The target was an ABM domain-containing protein from the Hyaloscypha hepaticicola/Rhizoscyphus ericae species complex, possibly just one domain of it. Its binding site spanned helices, neighboring loops and a strand, mixing hydrophobic side chains with exposed backbone.

Target sequence: MAQIASTCEAGTIITLNAWVDPSNCEKYLKLFEPIAAELRKHPENLFTAICVNPTDPGHIRIVHGWSKDSAWFFETFVNGNESFQSFNAETAPMWIKPRVIEHFDRYVEG

Starting design, a 69-residue minibinder: SKEEAADIKKVLEKAAKKNKKEQIKLLRELLKKYGKGSPLLKKVLIKMFETQEDGKYNYEAAIELLEEQ

The two are predicted to dock like this:
């Protein structure tokens, strides 16, 4: 069973919003599936969710959370992750507007 | 600090002119030097990540952020 992330864990949340023509939505999602699987292999990955907007076909939101801080994330992934670069290159022709990528610290409740 | 911002800016200006391999090396050196203790470096890296184009870090956006400090 997948473990649900608790509200007591510090870390970081990354969000990515992409907008593609609705006819490309399924293709985009299928291309992302192996990326999501790669992310989930890391013990630091609290969750990776692939979401679609039910009222805006072609609007995809990917949300992933990590038990480590942003410095760890940048050092681990952005500094050499070829899978993300290949995915971005393959999907960029599908975008109908620029993606929005955001980075948040997790708030620890208590 | 003003000194920290100037140091980070110089490194990013250098990195912006280098190939990807050298850029990664310079960014790692910044992470090692300032690490988790630098709110400014964190802000800069987040800016570079959030404004990336075609899978490439946006050094200009990060440099502009540092100039506002």
């Amino acid at each position: 069973m997948a473990q649900i992330a608790s509200t007591c864990e510090a870390g970081t949340i990354i969000t990515l919003n992409a907008w593609v023509d609705p006819s490309n939505c399924e293709k985009y999602l299928k291309l992302f599936e192996p990326i999501a699987a790669e992310l989930r292999k890391h013990p630091e990955n609290l969750f990776t969710a692939i979401c679609v907007n039910p009222t805006d076909p072609g609007h995809i939101r990917i949300v992933h959370g990590w038990s480590k801080d942003s410095a760890w994330f940048f050092e681990t992934f952005v500094n050499g992750n070829e899978s993300f670069q290949s995915f971005n290159a393959e999907t960029a022709p599908m975008w109908i507007k620029p993606r929005v990528i955001e980075h948040f610290d997790r708030y620890v409740e208590g | 600090s003003k000194e920290e911002a100037a140091d980070i800016k110089k490194v990013l200006e250098k990195a912006a002119k280098k190939n990807k391999k050298e850029q990664i090396k310079l960014l790692r050196e910044l992470l090692k030097k300032y690490g988790k203790g630098s709110p400014l470096l964190k802000k800069v890296l987040i800016k570079m990540f959030e404004t990336q184009e075609d899978g490439k870090y946006n050094y200009e956006a990060a440099i502009e952020l540092l100039e506002e400090q």

Every structure and binding outcome here was computed, and none was measured. Each step made substitutions in the parent sequence, meaning the best design up to that point, and was compared with it.

## Step 1: L31M

Leu31, in the binder's second helix, rested against the target's Glu75. With methionine there, the modelled interface improved, and L31M entered the parent sequence. Met31 kept that contact, while the binder's Lys36 gained a salt bridge to the target's Asp69. The flexible methionine may have let the neighboring loop settle closer.

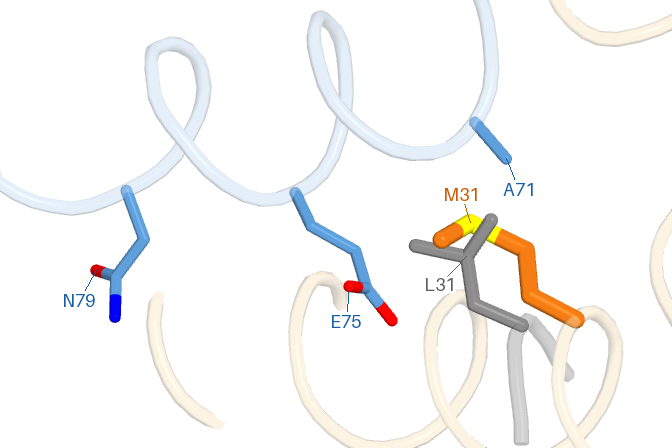
L31M near the target's Ala71, Glu75 and Asn79, with the old side chain gray, the new one orange and target residues blue. In every panel, a dashed line is a polar contact in that particular model; the text goes by what most predictions agree on, which may be fewer bonds.

## Step 2: E50K

Glu50, in the binder's third helix, lay against the target's Ile101 and Glu102 and hydrogen-bonded to the backbone of His103. The predicted effect of lysine was strongly negative, and it was dropped. No reliable binding arrangement emerged. A carboxylate can accept hydrogen bonds from backbone NH groups, whereas lysine cannot, which may explain the loss.

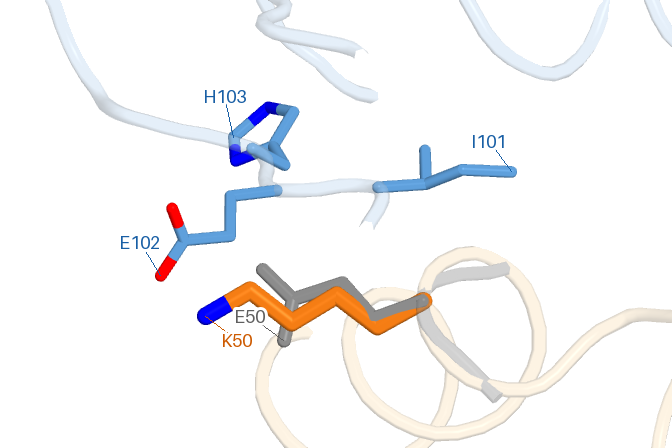
E50K overlaid on the parent's pose, beside the target's Ile101, Glu102 and His103.

## Step 3: I46N + F49Y

On the same binder helix, Ile46 touched the target's Phe74 and His103, while Phe49 nestled among Ile14, Phe73, Phe74 and Ile101. This variant was predicted to bind far worse and was discarded. Its placement on the target was uncertain. Both substitutions brought polar groups into a greasy patch, a probable cost, though neither can be blamed individually.

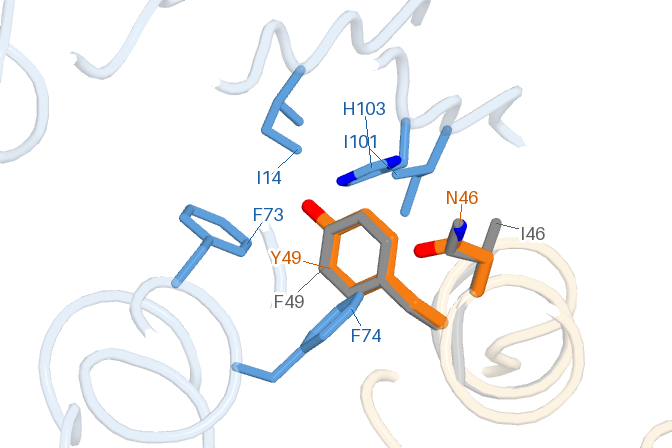
I46N + F49Y overlaid on the parent's pose, with the target's Ile14, Phe73, Phe74, Ile101 and His103.

## Step 4: K42I + L45F

Also in the third helix, the binder's Lys42 formed a salt bridge with the target's Asp105, and Leu45 leaned on Phe74. The modelled interface improved greatly, so both substitutions joined the parent sequence.

The binder shifted on the target. Ile42 met Ala71, Phe74 and His103, and Phe45 reached both Phe74 and Val78. The binder's Phe49 left Ile14 and Phe73 and picked up Phe77. Burying more hydrophobic surface around Phe74 plausibly outweighed the lost salt bridge, but the credit belongs to the pair.

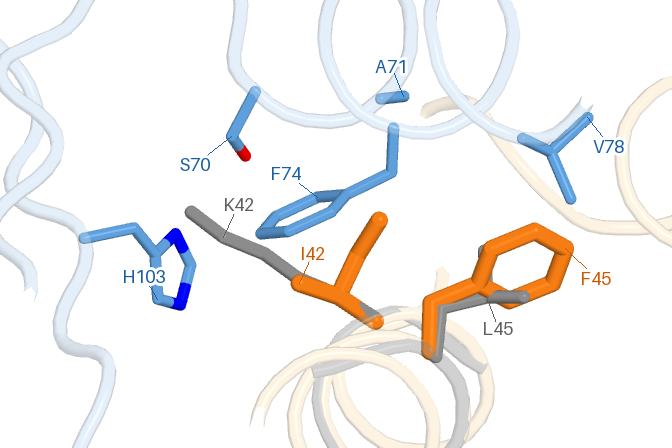
K42I + L45F with the old binder overlaid on the new pose, showing the target's Ser70, Ala71, Phe74, Val78 and His103.

## Step 5: G35A

Gly35, in the loop after the binder's second helix, only grazed the target's Ala71. Alanine had a large negative predicted effect and was not kept. It made no consistent target contact, so the contacts explain little. Glycine permits backbone angles that strain other residues, and this turn may have needed them.

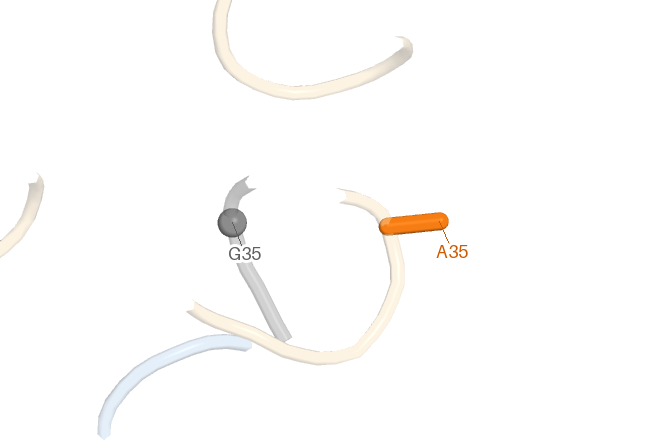
G35A with the old binder overlaid on the new pose and no target residue near enough to draw.

## Step 6: R28N

From the binder's second helix, Arg28 lay against the target's Val78. With asparagine, the modelled interface deteriorated sharply, and the parent sequence stood. The prediction could not settle on a placement. Asparagine was probably too short to replace the packing supplied by arginine's long hydrocarbon stem.

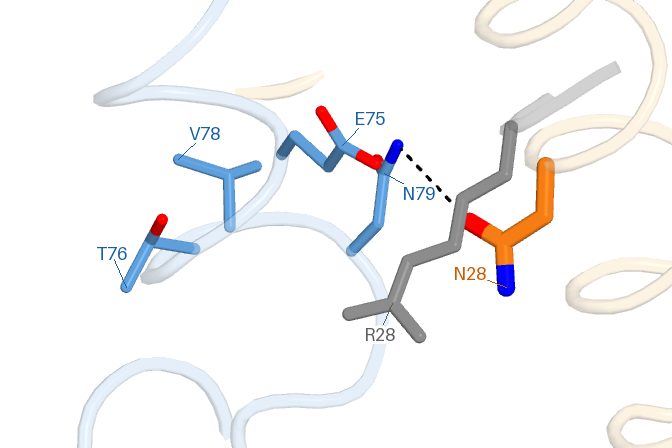
R28N near the target's Glu75, Thr76, Val78 and Asn79.

## Step 7: E53Q + Y57F

Both positions lay in a binder loop. Glu53 touched the target's Ala92 and Trp95, and Tyr57 both contacted Val78 and hydrogen-bonded to its backbone. Predicted binding was essentially unchanged, and the pair was not adopted. Gln53 and Phe57 preserved the packing, though the hydrogen bond went with the hydroxyl. Shape seemed to matter more here than the charge or that bond, unless opposing effects cancelled.

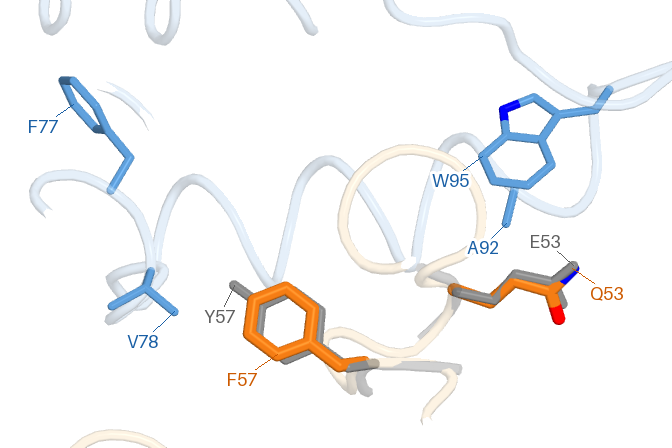
E53Q + Y57F with the target's Phe77, Val78, Ala92 and Trp95.

## Step 8: K36H

The binder's loop residue Lys36 now only brushed the target's Asp69 and Ala71. The histidine variant was predicted to bind much worse and was set aside. It had no dependable docked arrangement. Such light contacts hardly account for this, although losing a positive charge near Asp69 may have contributed.

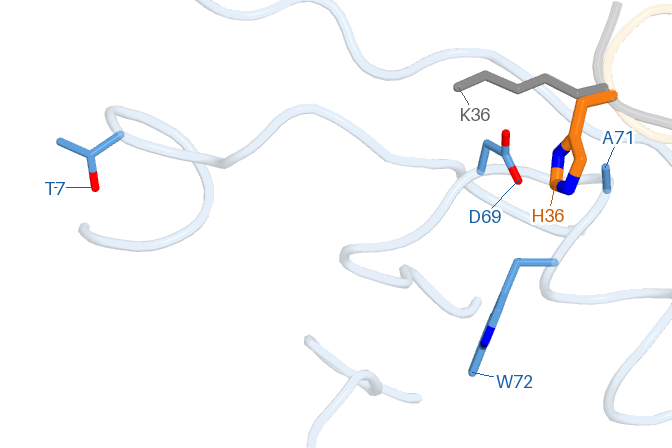
K36H near the target's Thr7, Asp69, Ala71 and Trp72.

## Step 9: K20E

Lys20, in the binder's second helix, hydrogen-bonded to the target's Gln85. Reversing its charge made the modelled interface deteriorate markedly, so lysine stayed. Glu20 still bonded to Gln85, but the binder's Glu50 lost a backbone hydrogen bond with the target's Arg99. The local contacts leave this result unexplained.

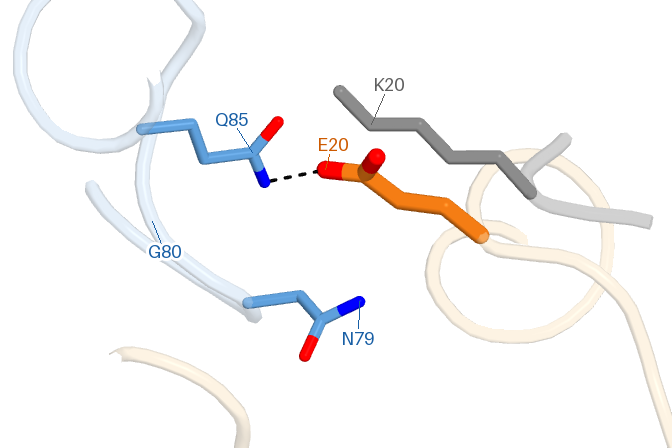
K20E beside the target's Asn79, Gly80 and Gln85.

## Step 10: F45W + E50I

The binder's Phe45 covered the target's Phe74 and Val78. Glu50 lay along Val100 and Ile101, bonding to the Ile101 backbone and, through its own backbone, to Arg99. The predicted effect was heavily negative, and neither substitution was retained. No trustworthy complex was obtained. Tryptophan may have been too bulky, and isoleucine's side chain cannot hydrogen-bond, but their effects could not be separated.

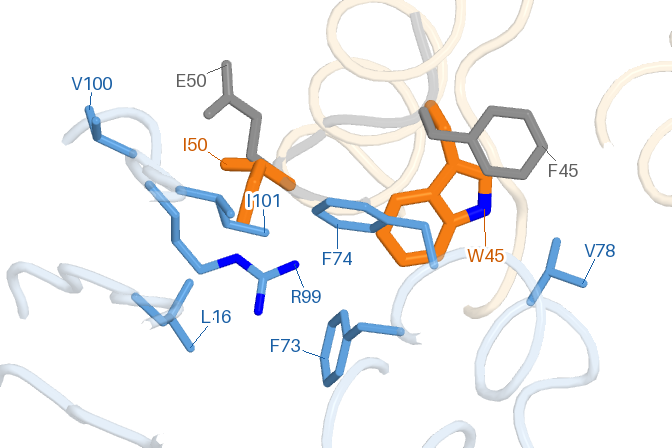
F45W + E50I overlaid on the parent's pose, with target residues including Phe74, Val78, Arg99 and Ile101.

## Step 11: E50D

This substitution kept the charge but shortened the binder's Glu50, which was hydrogen-bonded to the target's Arg99 and Ile101. The variant was predicted to bind far worse and was rejected. Asp50 still touched Ile101 but made neither bond, and the binder's Ile42 lost Ala71 and His103. Charge alone was apparently insufficient without glutamate's reach.

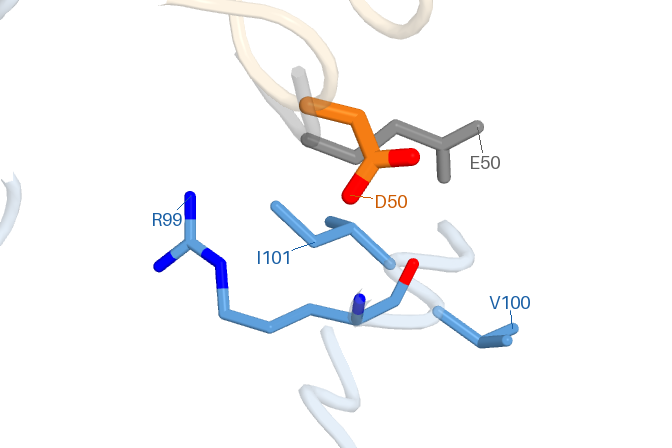
E50D beside the target's Arg99, Val100 and Ile101.

## Step 12: I46L

The binder's Ile46 sat against the target's Phe74, Ile101 and His103. Its isomer leucine caused a steep deterioration of the modelled interface and went no further. Leu46 held Phe74 and His103 but missed Ile101. With size and hydrophobicity nearly equal, the position of the branch probably determined the fit.

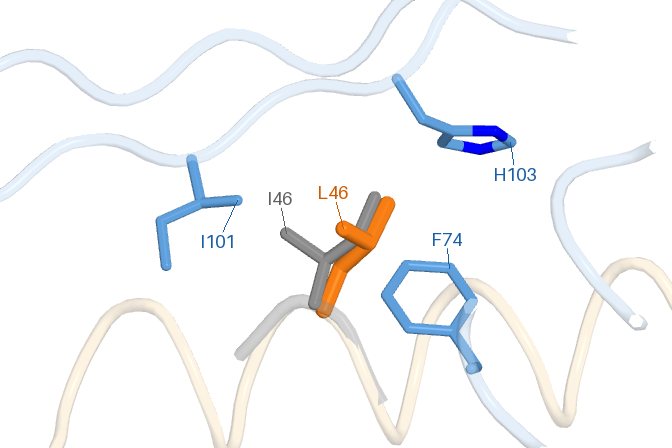
I46L among the target's Phe74, Ile101 and His103.

## Step 13: E50R

Arginine replaced the binder's Glu50, which ran along the target's Arg99, Val100 and Ile101. The predicted effect was severely negative, leaving the parent sequence intact. The binder found no convincing position. Like lysine, arginine offers length without a hydrogen-bond acceptor. Together with the aspartate result, this suggested that both reach and a carboxylate mattered.

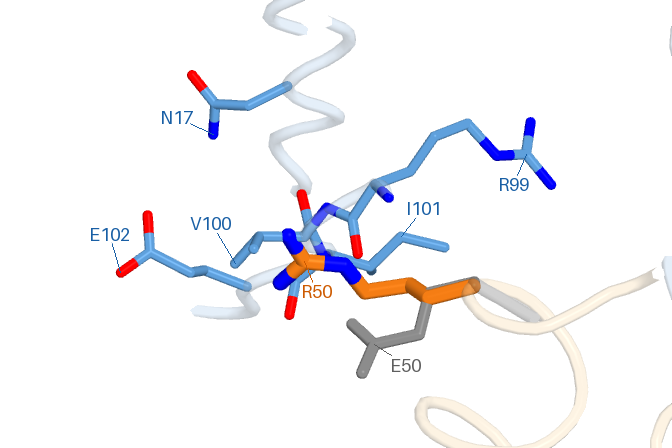
E50R overlaid on the parent's pose, with the target's Asn17, Arg99, Val100, Ile101 and Glu102.

## Step 14: I24L

Ile24, in the binder's second helix, contacted the target's Val78 and Asn79. With leucine, the design was predicted to bind much worse, so isoleucine remained. Leu24 touched only Asn79, and the binder's Leu27 and Arg28 also came away from Val78. Altered branching may have loosened this whole stretch of helix from the target.

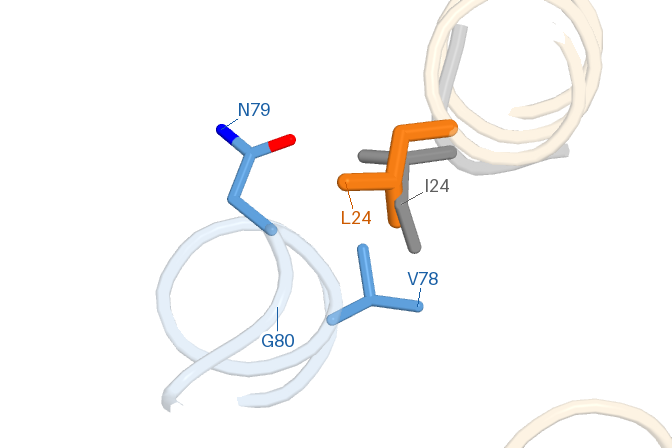
I24L near the target's Val78, Asn79 and Gly80.

## Step 15: E53P

In its binder loop, Glu53 rested on the target's Ala92 and Trp95. The modelled interface deteriorated substantially with proline, which was not carried forward. Pro53 merely skimmed Ala92, and the binder lost its Phe49 contact with Phe77 and its Glu50 bond with Arg99. Glutamine had preserved the local packing, so proline's short, rigid ring was a likelier cause than the missing charge.

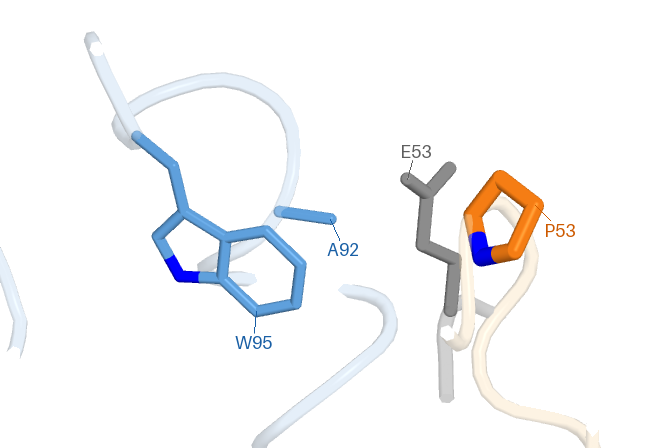
E53P beside the target's Ala92 and Trp95.

## Step 16: M31L

The binder's Met31 touched the target's Ala71 and Glu75. Restoring leucine had a positive predicted effect, and this became the parent sequence. Leu31 packed against Phe74 and Glu75. The binder's Arg28 gained Glu75 and Phe49 regained Phe73, although Phe45 lost Val78. Methionine had been favored before the shift in step 4, so the preferred side chain here probably depended on the pose.

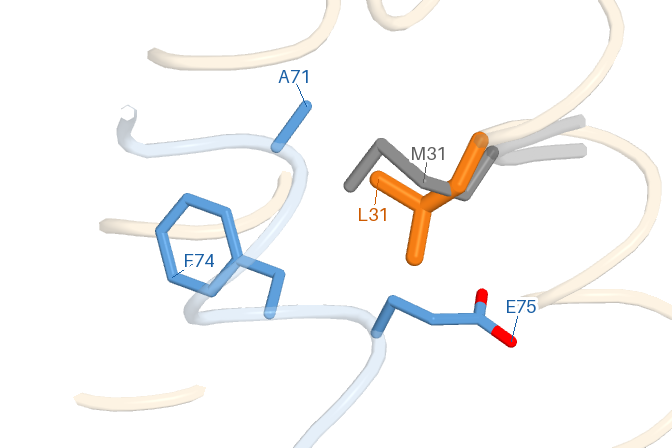
M31L with the target's Ala71, Phe74 and Glu75.

## What the predictions favored

The best design differed from the start only by K42I + L45F. It was predicted to bind far better, and its interface was modelled with confidence.

Final sequence: SKEEAADIKKVLEKAAKKNKKEQIKLLRELLKKYGKGSPLLIKVFIKMFETQEDGKYNYEAAIELLEEQ

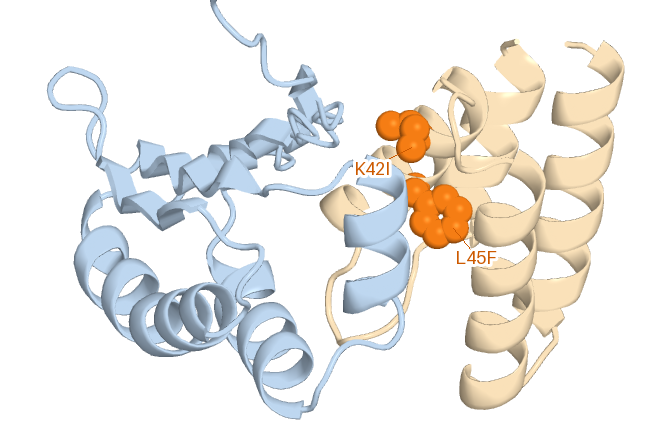
The final complex, with the target pale blue, the binder pale orange and side chains differing from the start as orange spheres.

The predictions favored hydrophobic cover around the target's Phe74, supplied by the binder's Leu31, Ile42, Phe45 and Phe49, with Ile46 extending it to Ile101 and His103. The target's Val78 formed another hub, met by the binder's Ile24, Leu27, long-stemmed Arg28 and aromatic Tyr57. At binder positions 24 and 46, isoleucine was preferred even to leucine.

Along the target's strand, the models favored glutamate at binder position 50, able to reach the Ile101 backbone. At the margins they favored keeping the binder's Gly35, Lys20 and Lys36, for less clear reasons, while glutamine at 53 and phenylalanine at 57 were tolerated together. The changes to avoid, on these predictions, were a shorter or positive side chain at 50, polar groups at 46 and 49 together, a short polar residue at 28 and proline at 53.